The target is the bacterial ribonuclease VapC: MRAGGKNACSSCSASSNGTRPTIIRPSASASEPQVPLFVDTSVWSLALRRDQTADSAEVGMLIRTIESGETLSTTGLVLQELLQGFAGPKSRDQIVERFSALPLIVPDRDDHIHAAELRNQCRRKGVQIGTIDALLAQLCIRHDLTMLTTDEDFRHVAKHAALKVWQPPL

The starting design is a helical minibinder of 63 residues: MTVEELMARFEELADELGPEASWNRLLLRHQVRQLVAAGDYEGAKAALRQGIRFAERMLAKRQ

Computed backbone of the complex, before any changes:
């Protein structure tokens, strides 16, 4: 089932919601399957900003995934988008070095065909996504990865395709 | 040098760099953990040597 945010909480103490008290059940993390993640450009952009004080649930999930040793993948298109968005050679060198630690997923010919079909299907349902986003969604579907993103468009895609999108607890 | 010795060297450089190295530290630890778990100790050493070289370049540019 979806990790669906435990949305019982809209207060400052909402970070601790009653649907996941450690006392009642010690172990979701110990017994639940580990979910391999694909992290899109939106989350990397937040994570790598200089102020890095943006406390999004998605950046927290990224950090926990890295610290737990779970699988984390990227693709050349995400790296390219990040480099296009960060000015200056110092930022470029750091991003390139940091991403050298991540295995790359490489699209094949069928991925491009299926991404085009996915984009057309989404358009017929009123969901517009760009060419790159459709390809990222297709890669997640083929590799059975859960997308970690702040982009609402992928949540709309997930309503009409086999894309899994991580949902923060709320 | 062992993976442990190379990791210790990298961590020393990252400590000197401070918060600027936080993501480099986090991601390199993850990469090394994955390579060691796969039995690829030479790959882990290569990744660490690259991280050390990069950290040394970052420190040199501060001067």
């Amino acid at each position: 089932m979806r990790a669906g945010g435990k949305n019982a909480c809209s207060s400052c103490s909402a970070s601790s919601n009653g649907t996941r008290p450690t006392i009642i059940r010690p172990s979701a993390s110990a017994s639940e399957p580990q979910v391999p993640l694909f992290v899109d450009t939106s989350v990397w952009s937040l994570a790598l900003r200089r102020d890095q004080t943006a406390d999004s649930a998605e950046v927290g999930m990224l950090i926990r995934t890295i610290e737990s040793g779970e699988t984390l993948s990227t693709t050349g298109l995400v790296l390219q988008e990040l480099l296009q968005g960060f000015a200056g050679p110092k930022s470029r060198d750091q991003i390139v070095e940091r991403f050298s630690a991540l295995p790359l997923i490489v699209p094949d010919r069928d991925d491009h065909i299926h991404a085009a079909e996915l984009r057309n299907q989404c358009r017929r349902k009123g969901v517009q996504i760009g060419t790159i986003d459709a390809l990222l969604a297709q890669l997640c579907i083929r590799h059975d990865l859960t997308m970690l993103t702040t982009d609402e468009d992928f949540r709309h895609v997930a309503k009409h395709a086999a894309l899994k999108v991580w949902q923060p607890p709320l | 040098m062992t993976v442990e010795e190379l990791m210790a060297r990298f961590e020393e450089l990252a400590d000197e760099l401070g918060p600027e190295a936080s993501w480099n530290r986090l991601l390199l630890r993850h990469q090394v953990r994955q390579l060691v778990a796969a039995g690829d100790y030479e790959g882990a050493k290569a990744a660490l040597r690259q991280g050390i070289r990069f950290a040394e370049r970052m420190l040199a540019k501060r001067q």

The site on VapC has two sides. One is largely hydrophobic, formed by the helical residues Trp44, Ala47, Leu48, Leu62, Ile63 and Ile66 and bordered by a loop at Gly69 and Glu70. The other is a polar helix bearing Asp93, Gln94, Glu97, Arg98 and Ser100. The binder lays its second helix across the site and its third against the polar side. All structures and binding effects described here are computed by a structure prediction model, not measured. Each mutant is made from, and compared with, the best design so far, called the reference.

The first mutant carries F54N. In the starting design, Phe54 of the binder's third helix rests against target Asp93, Gln94 and Glu97. The mutation is predicted to be harmful. The mutant cannot be placed on the target with confidence, so its contacts are unknown, but a small amide probably cannot replace the broad surface of the ring.

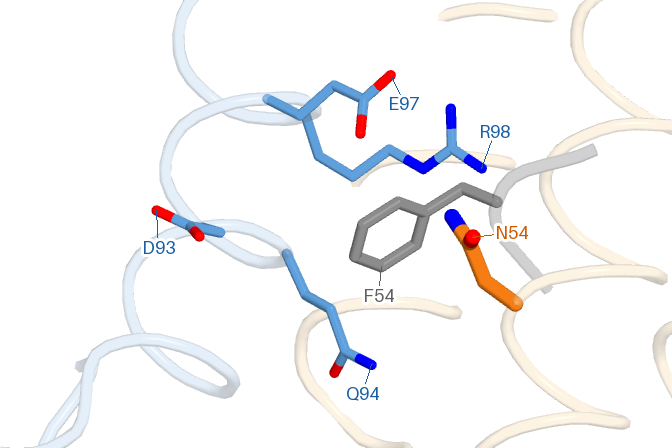
F54N beside target Asp93, Gln94, Glu97 and Arg98, with the old side chain in gray, the new one in orange and target residues in blue. The close-ups each come from a single predicted structure, whose polar contacts are dashed; the text follows the consensus of the predictions, so the two can differ.

S22K changes a serine in the binder's second helix that has no consistent contact with VapC. Predicted affinity increases, and this mutant becomes the reference. Lys22 only grazes target Ile63, while binder Leu27 gains contact with target Trp44. The benefit may be indirect, since lysine favors a helix more than serine does.

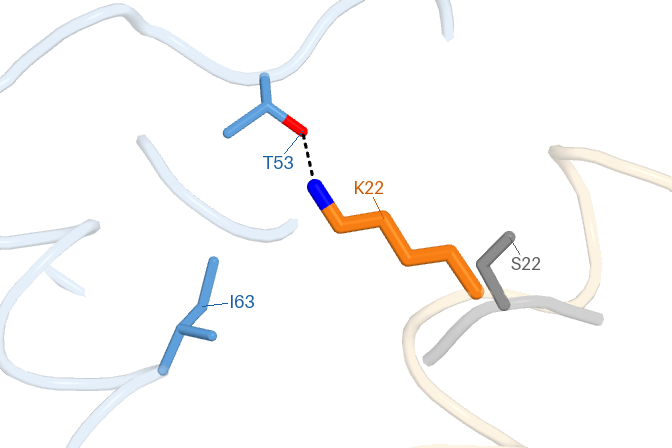
S22K near target Thr53 and Ile63.

W23R alters the next binder position. Trp23 lies among target Trp44, Ala47, Leu48, Leu62, Ile63, Ile66 and Arg98, and hydrogen-bonds to the Ala47 backbone. The mutation is expected to reduce affinity greatly, and no reliable binding arrangement emerges. Arginine would bring a charge into a mostly nonpolar pocket, beside the target's own positive Arg98, which likely explains the loss.

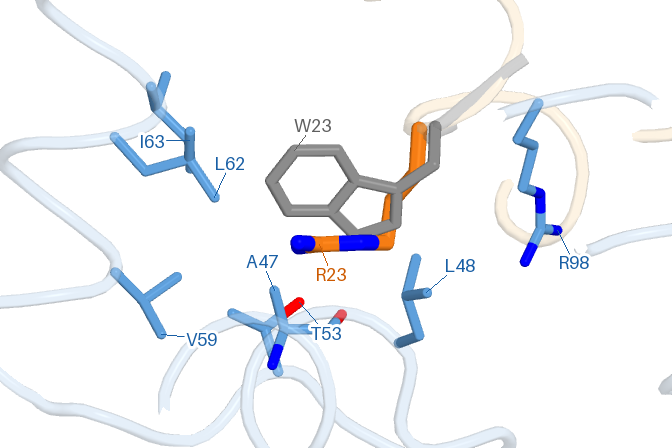
W23R in superposed models, among target Ala47, Leu48, Leu62, Ile63 and Arg98.

F54V replaces the binder ring that covers target Asp93, Gln94 and Glu97 with a small hydrophobic group. Predicted affinity decreases sharply. Val54 reaches only Glu97. Binder Glu20 also loses its hydrogen bonds to target Gln94 and Arg98, and binder Leu27 parts from target Trp44. Together with F54N, this suggests that the position needs the size and flat face of the ring, and that hydrophobicity alone is insufficient.

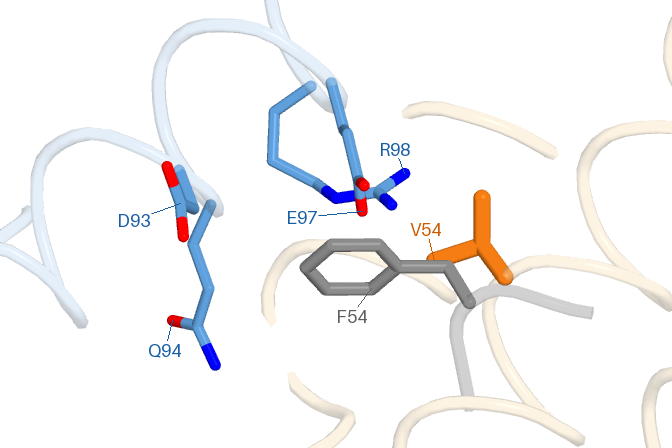
F54V beside target Asp93, Gln94, Glu97 and Arg98.

K22M removes the charge from the binder residue that grazes target Ile63. The mutation is predicted to be harmless but brings no gain, so the reference keeps Lys22. Methionine touches Ile63 just as lightly, although binder Leu27 loses contact with target Ile66 and binder Arg33 loses a hydrogen bond to the target's Glu67 backbone. The advantage over serine therefore probably lies in something lysine and methionine share, such as length or helix preference.

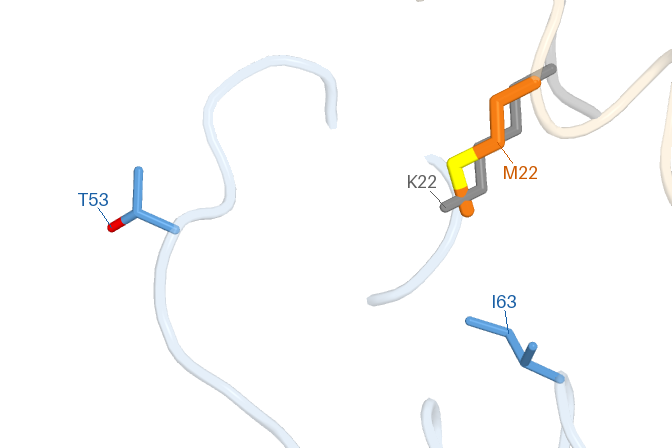
K22M near target Thr53 and Ile63.

H30M lies farther along the binder's second helix, where His30 sits against target Ile66 and Gly69 and hydrogen-bonds to the Glu70 backbone. It is expected to reduce affinity. Met30 contacts target Ile66 and Leu102, and the binder shifts. Its Leu26 gains contact with target Ile63 and Glu67, and its Leu28 with target Arg98, but its Glu20 loses hydrogen bonds and its Trp23 leaves target Trp44. The histidine's bond to the loop may hold the helix in register.

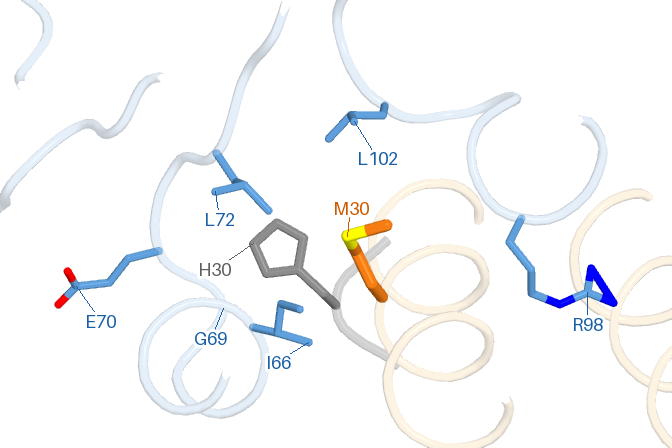
H30M among target Ile66, Gly69, Glu70 and Leu102.

W23Y puts a smaller aromatic residue in place of the binder tryptophan that fills the hydrophobic pocket and bonds to target Ala47. The mutation is predicted to be very harmful, and the modelled complex is too uncertain to show contacts. Tyrosine probably neither fills the space of the indole nor places its hydrogen-bond donor in the same spot.

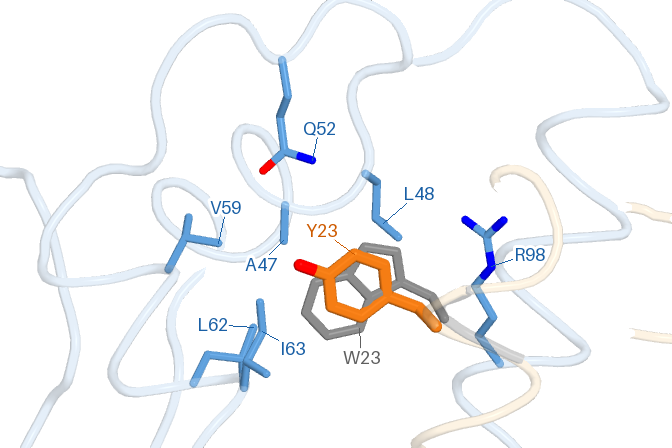
W23Y among target Ala47, Leu48, Leu62, Ile63 and Arg98.

In the binder's third helix, Q50R replaces a glutamine that lies against target Glu97 and hydrogen-bonds to both Glu97 and Ser100. The mutation is expected to enhance affinity, and it joins S22K in the reference. Arg50 contacts the same target residues and now forms a salt bridge with Glu97. Pairing the carboxylate with a positive charge apparently outweighs the loss of a contact between binder Arg33 and target Gly69.

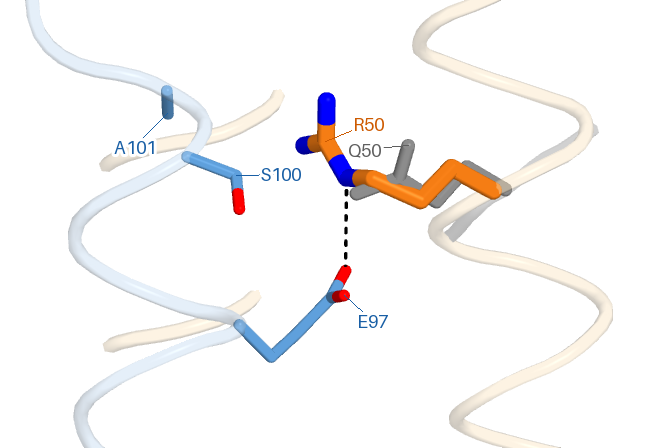
Q50R beside target Glu97, Ser100 and Ala101.

R50A cuts this binder arginine, with its reach to target Glu97 and Ser100, back to a methyl group. A large decrease in predicted affinity follows. Ala50 scarcely reaches Glu97, and both the salt bridge and the Ser100 contact disappear. The position seems to call for a long polar side chain, preferably a positive one.

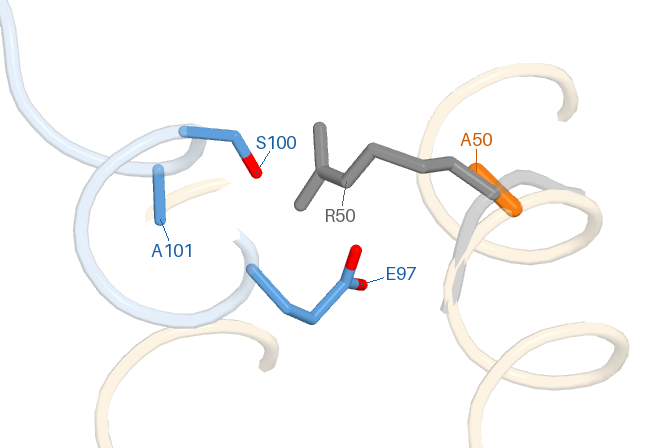
R50A beside target Glu97, Ser100 and Ala101.

W23Y is now made in the reference containing Arg50, where binder Trp23 occupies the same pocket and bonds to the target's Ala47 backbone. Once more, predicted affinity decreases steeply and the binder has no dependable placement. The added salt bridge on the polar side does not appear to compensate for losing the tryptophan.

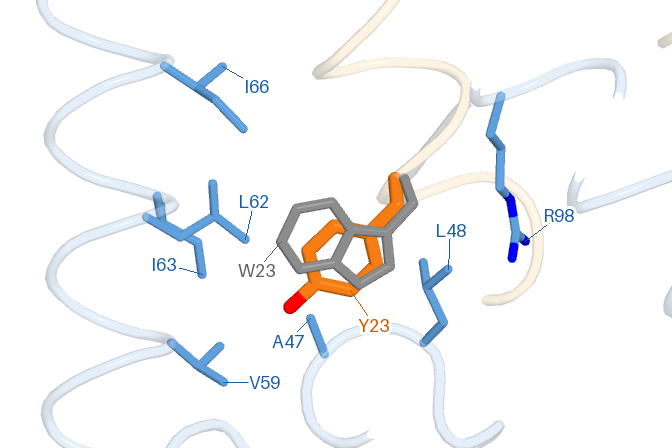
W23Y in superposed models, among target Ala47, Leu48, Leu62, Ile63, Ile66 and Arg98.

H30Q substitutes another hydrogen-bonding residue for the binder histidine that meets target Ile66, Gly69 and Glu70. It is predicted to be strongly harmful. Gln30 touches Gly69 and bonds to its backbone, giving up Ile66 and Glu70, while binder Gln34 loses its own bond to Gly69. The new glutamine may simply take over its neighbor's partner, leaving the histidine's role unfilled.

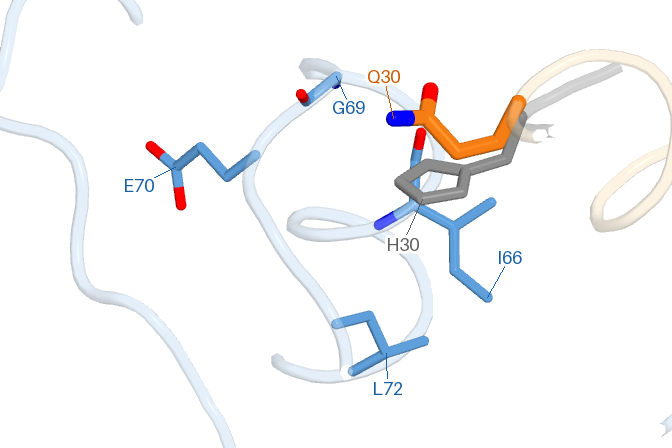
H30Q among target Ile66, Gly69, Glu70 and Leu72.

L28R changes a leucine in the binder's second helix that only brushes target Ala101. The mutation is predicted to be helpful and is carried forward with S22K and Q50R. Arg28 forms a salt bridge with target Glu97 and a hydrogen bond with target Ser100. Binder Arg50 loses its packing against Glu97 but keeps the salt bridge and gains a bond to Ser100. The likely benefit is that a little-used position now complements the target's polar helix.

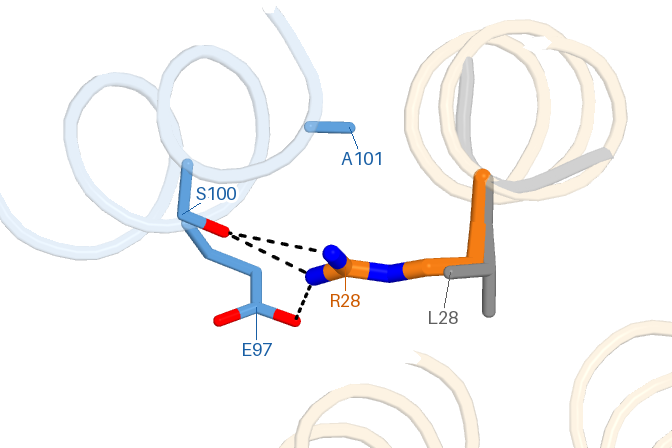
L28R in superposed models, beside target Glu97, Ser100 and Ala101.

N24W introduces a bulky ring where binder Asn24 hydrogen-bonds to target Gln94 and Arg98 and lies against the arginine. Predicted affinity decreases greatly. Trp24 makes neither bond and rests on target Glu97 instead. Binder Trp23 and Arg28 pick up contacts with target Val59 and the Glu97 backbone, respectively, but binder Arg33 loses its bond to target Glu67, and binder Arg50 its packing against target Ser100. Added bulk seems a poor exchange for well-placed hydrogen bonds.

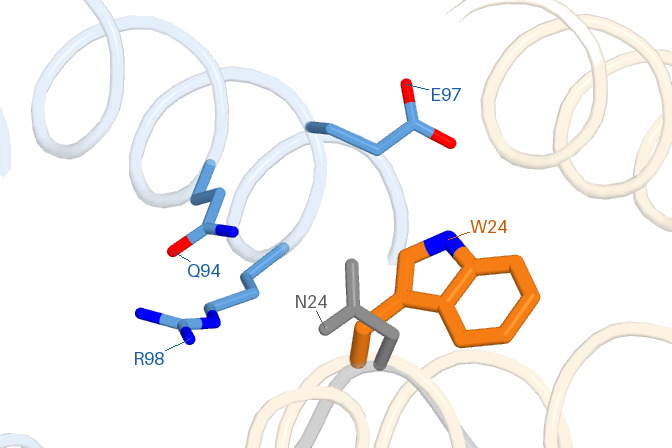
N24W beside target Gln94, Glu97 and Arg98.

N24E puts a negative charge at the same binder position, replacing the amide that links target Gln94 and Arg98. The mutation is expected to reduce affinity. Glu24 does form a salt bridge with Arg98, but the bond to Gln94 is gone, as is the backbone hydrogen bond between binder Glu20 and target Arg98. Both substitutions at this position suggest that the compact asparagine fits a network that larger residues disturb.

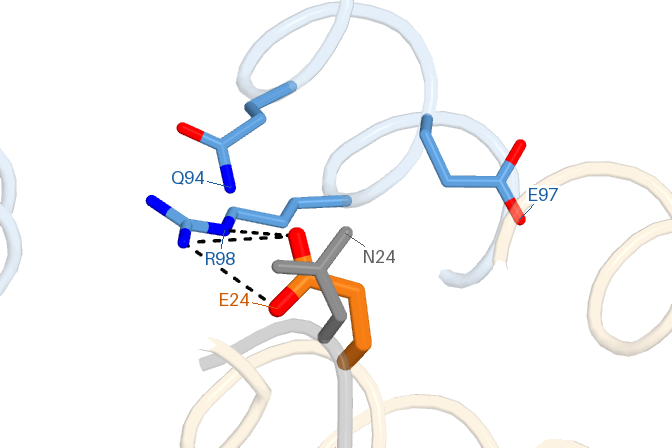
N24E beside target Gln94, Glu97 and Arg98.

M58E lies toward the end of the binder's third helix, where Met58 leans on target Gln94. Predicted affinity is essentially unchanged, and the reference retains methionine. Glu58 makes only glancing contact with target Lys90 and Gln94, while binder Leu27 gains contact with target Ile66. The methionine's packing probably contributes little.

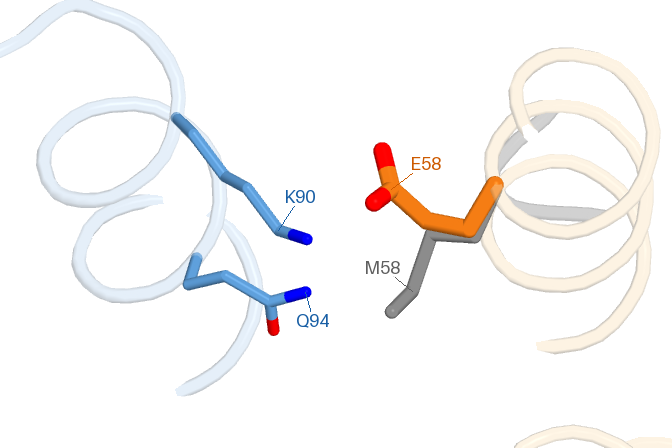
M58E near target Lys90 and Gln94.

H30I places a branched hydrophobic residue where binder His30 contacts target Ile66 and Gly69 and bonds to the Glu70 backbone. The expected reduction in affinity is large. Ile30 keeps the packing, but its side chain cannot hydrogen-bond, and binder Arg33 and Gln34 lose their bonds to the target backbone at Glu67 and Gly69. Every replacement of His30 lacks the Glu70 bond, which points to that bond as the feature that matters.

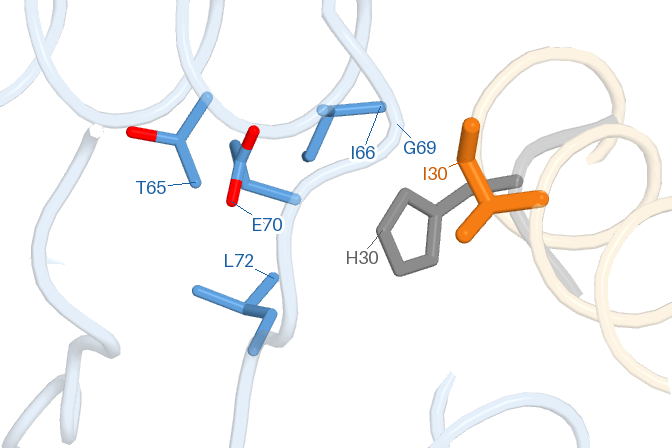
H30I among target Thr65, Ile66, Gly69, Glu70 and Leu72.

A38V enlarges an alanine late in the binder's second helix that makes no lasting contact with the target. The mutation is predicted to be harmless, with no advantage, and is not kept. Val38 likewise finds no stable partner, although binder Leu27 gains contact with target Ile66. The position appears to lie outside the working interface.

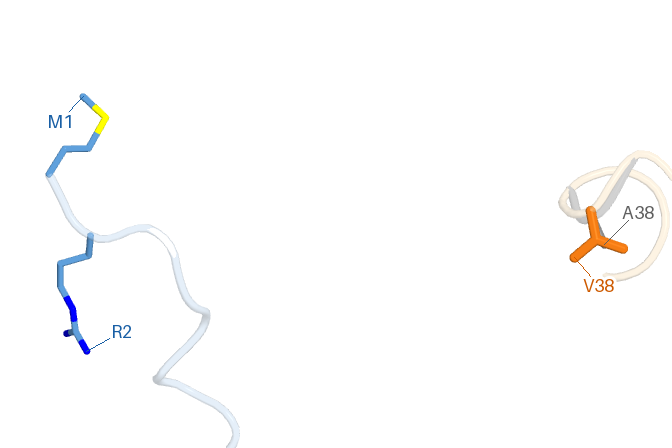
A38V with target Met1 and Arg2.

The best design combines S22K, L28R and Q50R, and has a confidently modelled interface and a predicted affinity far above that of the starting design: MTVEELMARFEELADELGPEAKWNRLLRRHQVRQLVAAGDYEGAKAALRRGIRFAERMLAKRQ

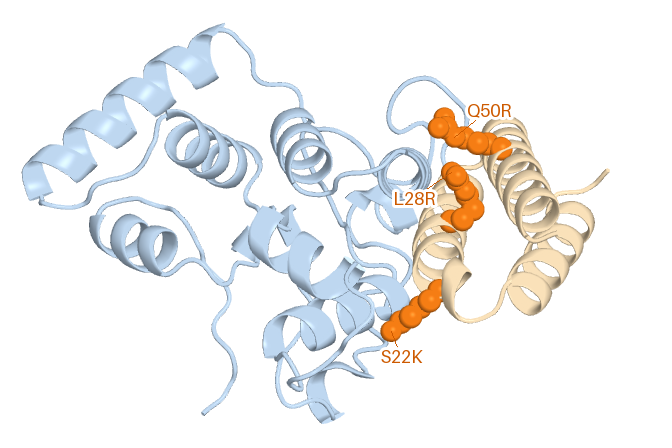
The complete complex, with VapC in pale blue, the binder in pale orange and the binder's Lys22, Arg28 and Arg50 side chains as orange spheres.

Against this target, the predictions favor a binder anchored by tryptophan at position 23, filling the hydrophobic pocket and bonding to the target's Ala47 backbone. They favor histidine at binder position 30, where it both packs and bonds to the target's Glu70 backbone, with binder Arg33 and Gln34 bonding to the backbone nearby. On the polar side, the preferred binder residues are a compact asparagine at 24 to link target Gln94 and Arg98, a broad phenylalanine ring at 54 to cover the helix surface, and long, positive arginines at 28 and 50 to engage target Glu97 and Ser100. Binder position 22 does about equally well with lysine or methionine, and positions 38 and 58 tolerate the substitutions tried.

The changes to avoid, according to the same predictions, are replacing Trp23 even with tyrosine, shrinking the side chain at 50 or 54, enlarging the one at 24, and giving up the hydrogen bond made by His30. A new salt bridge is expected to help where it builds on the existing contacts, as at target Glu97, but not where it displaces well-fitted hydrogen bonds, as at target Arg98.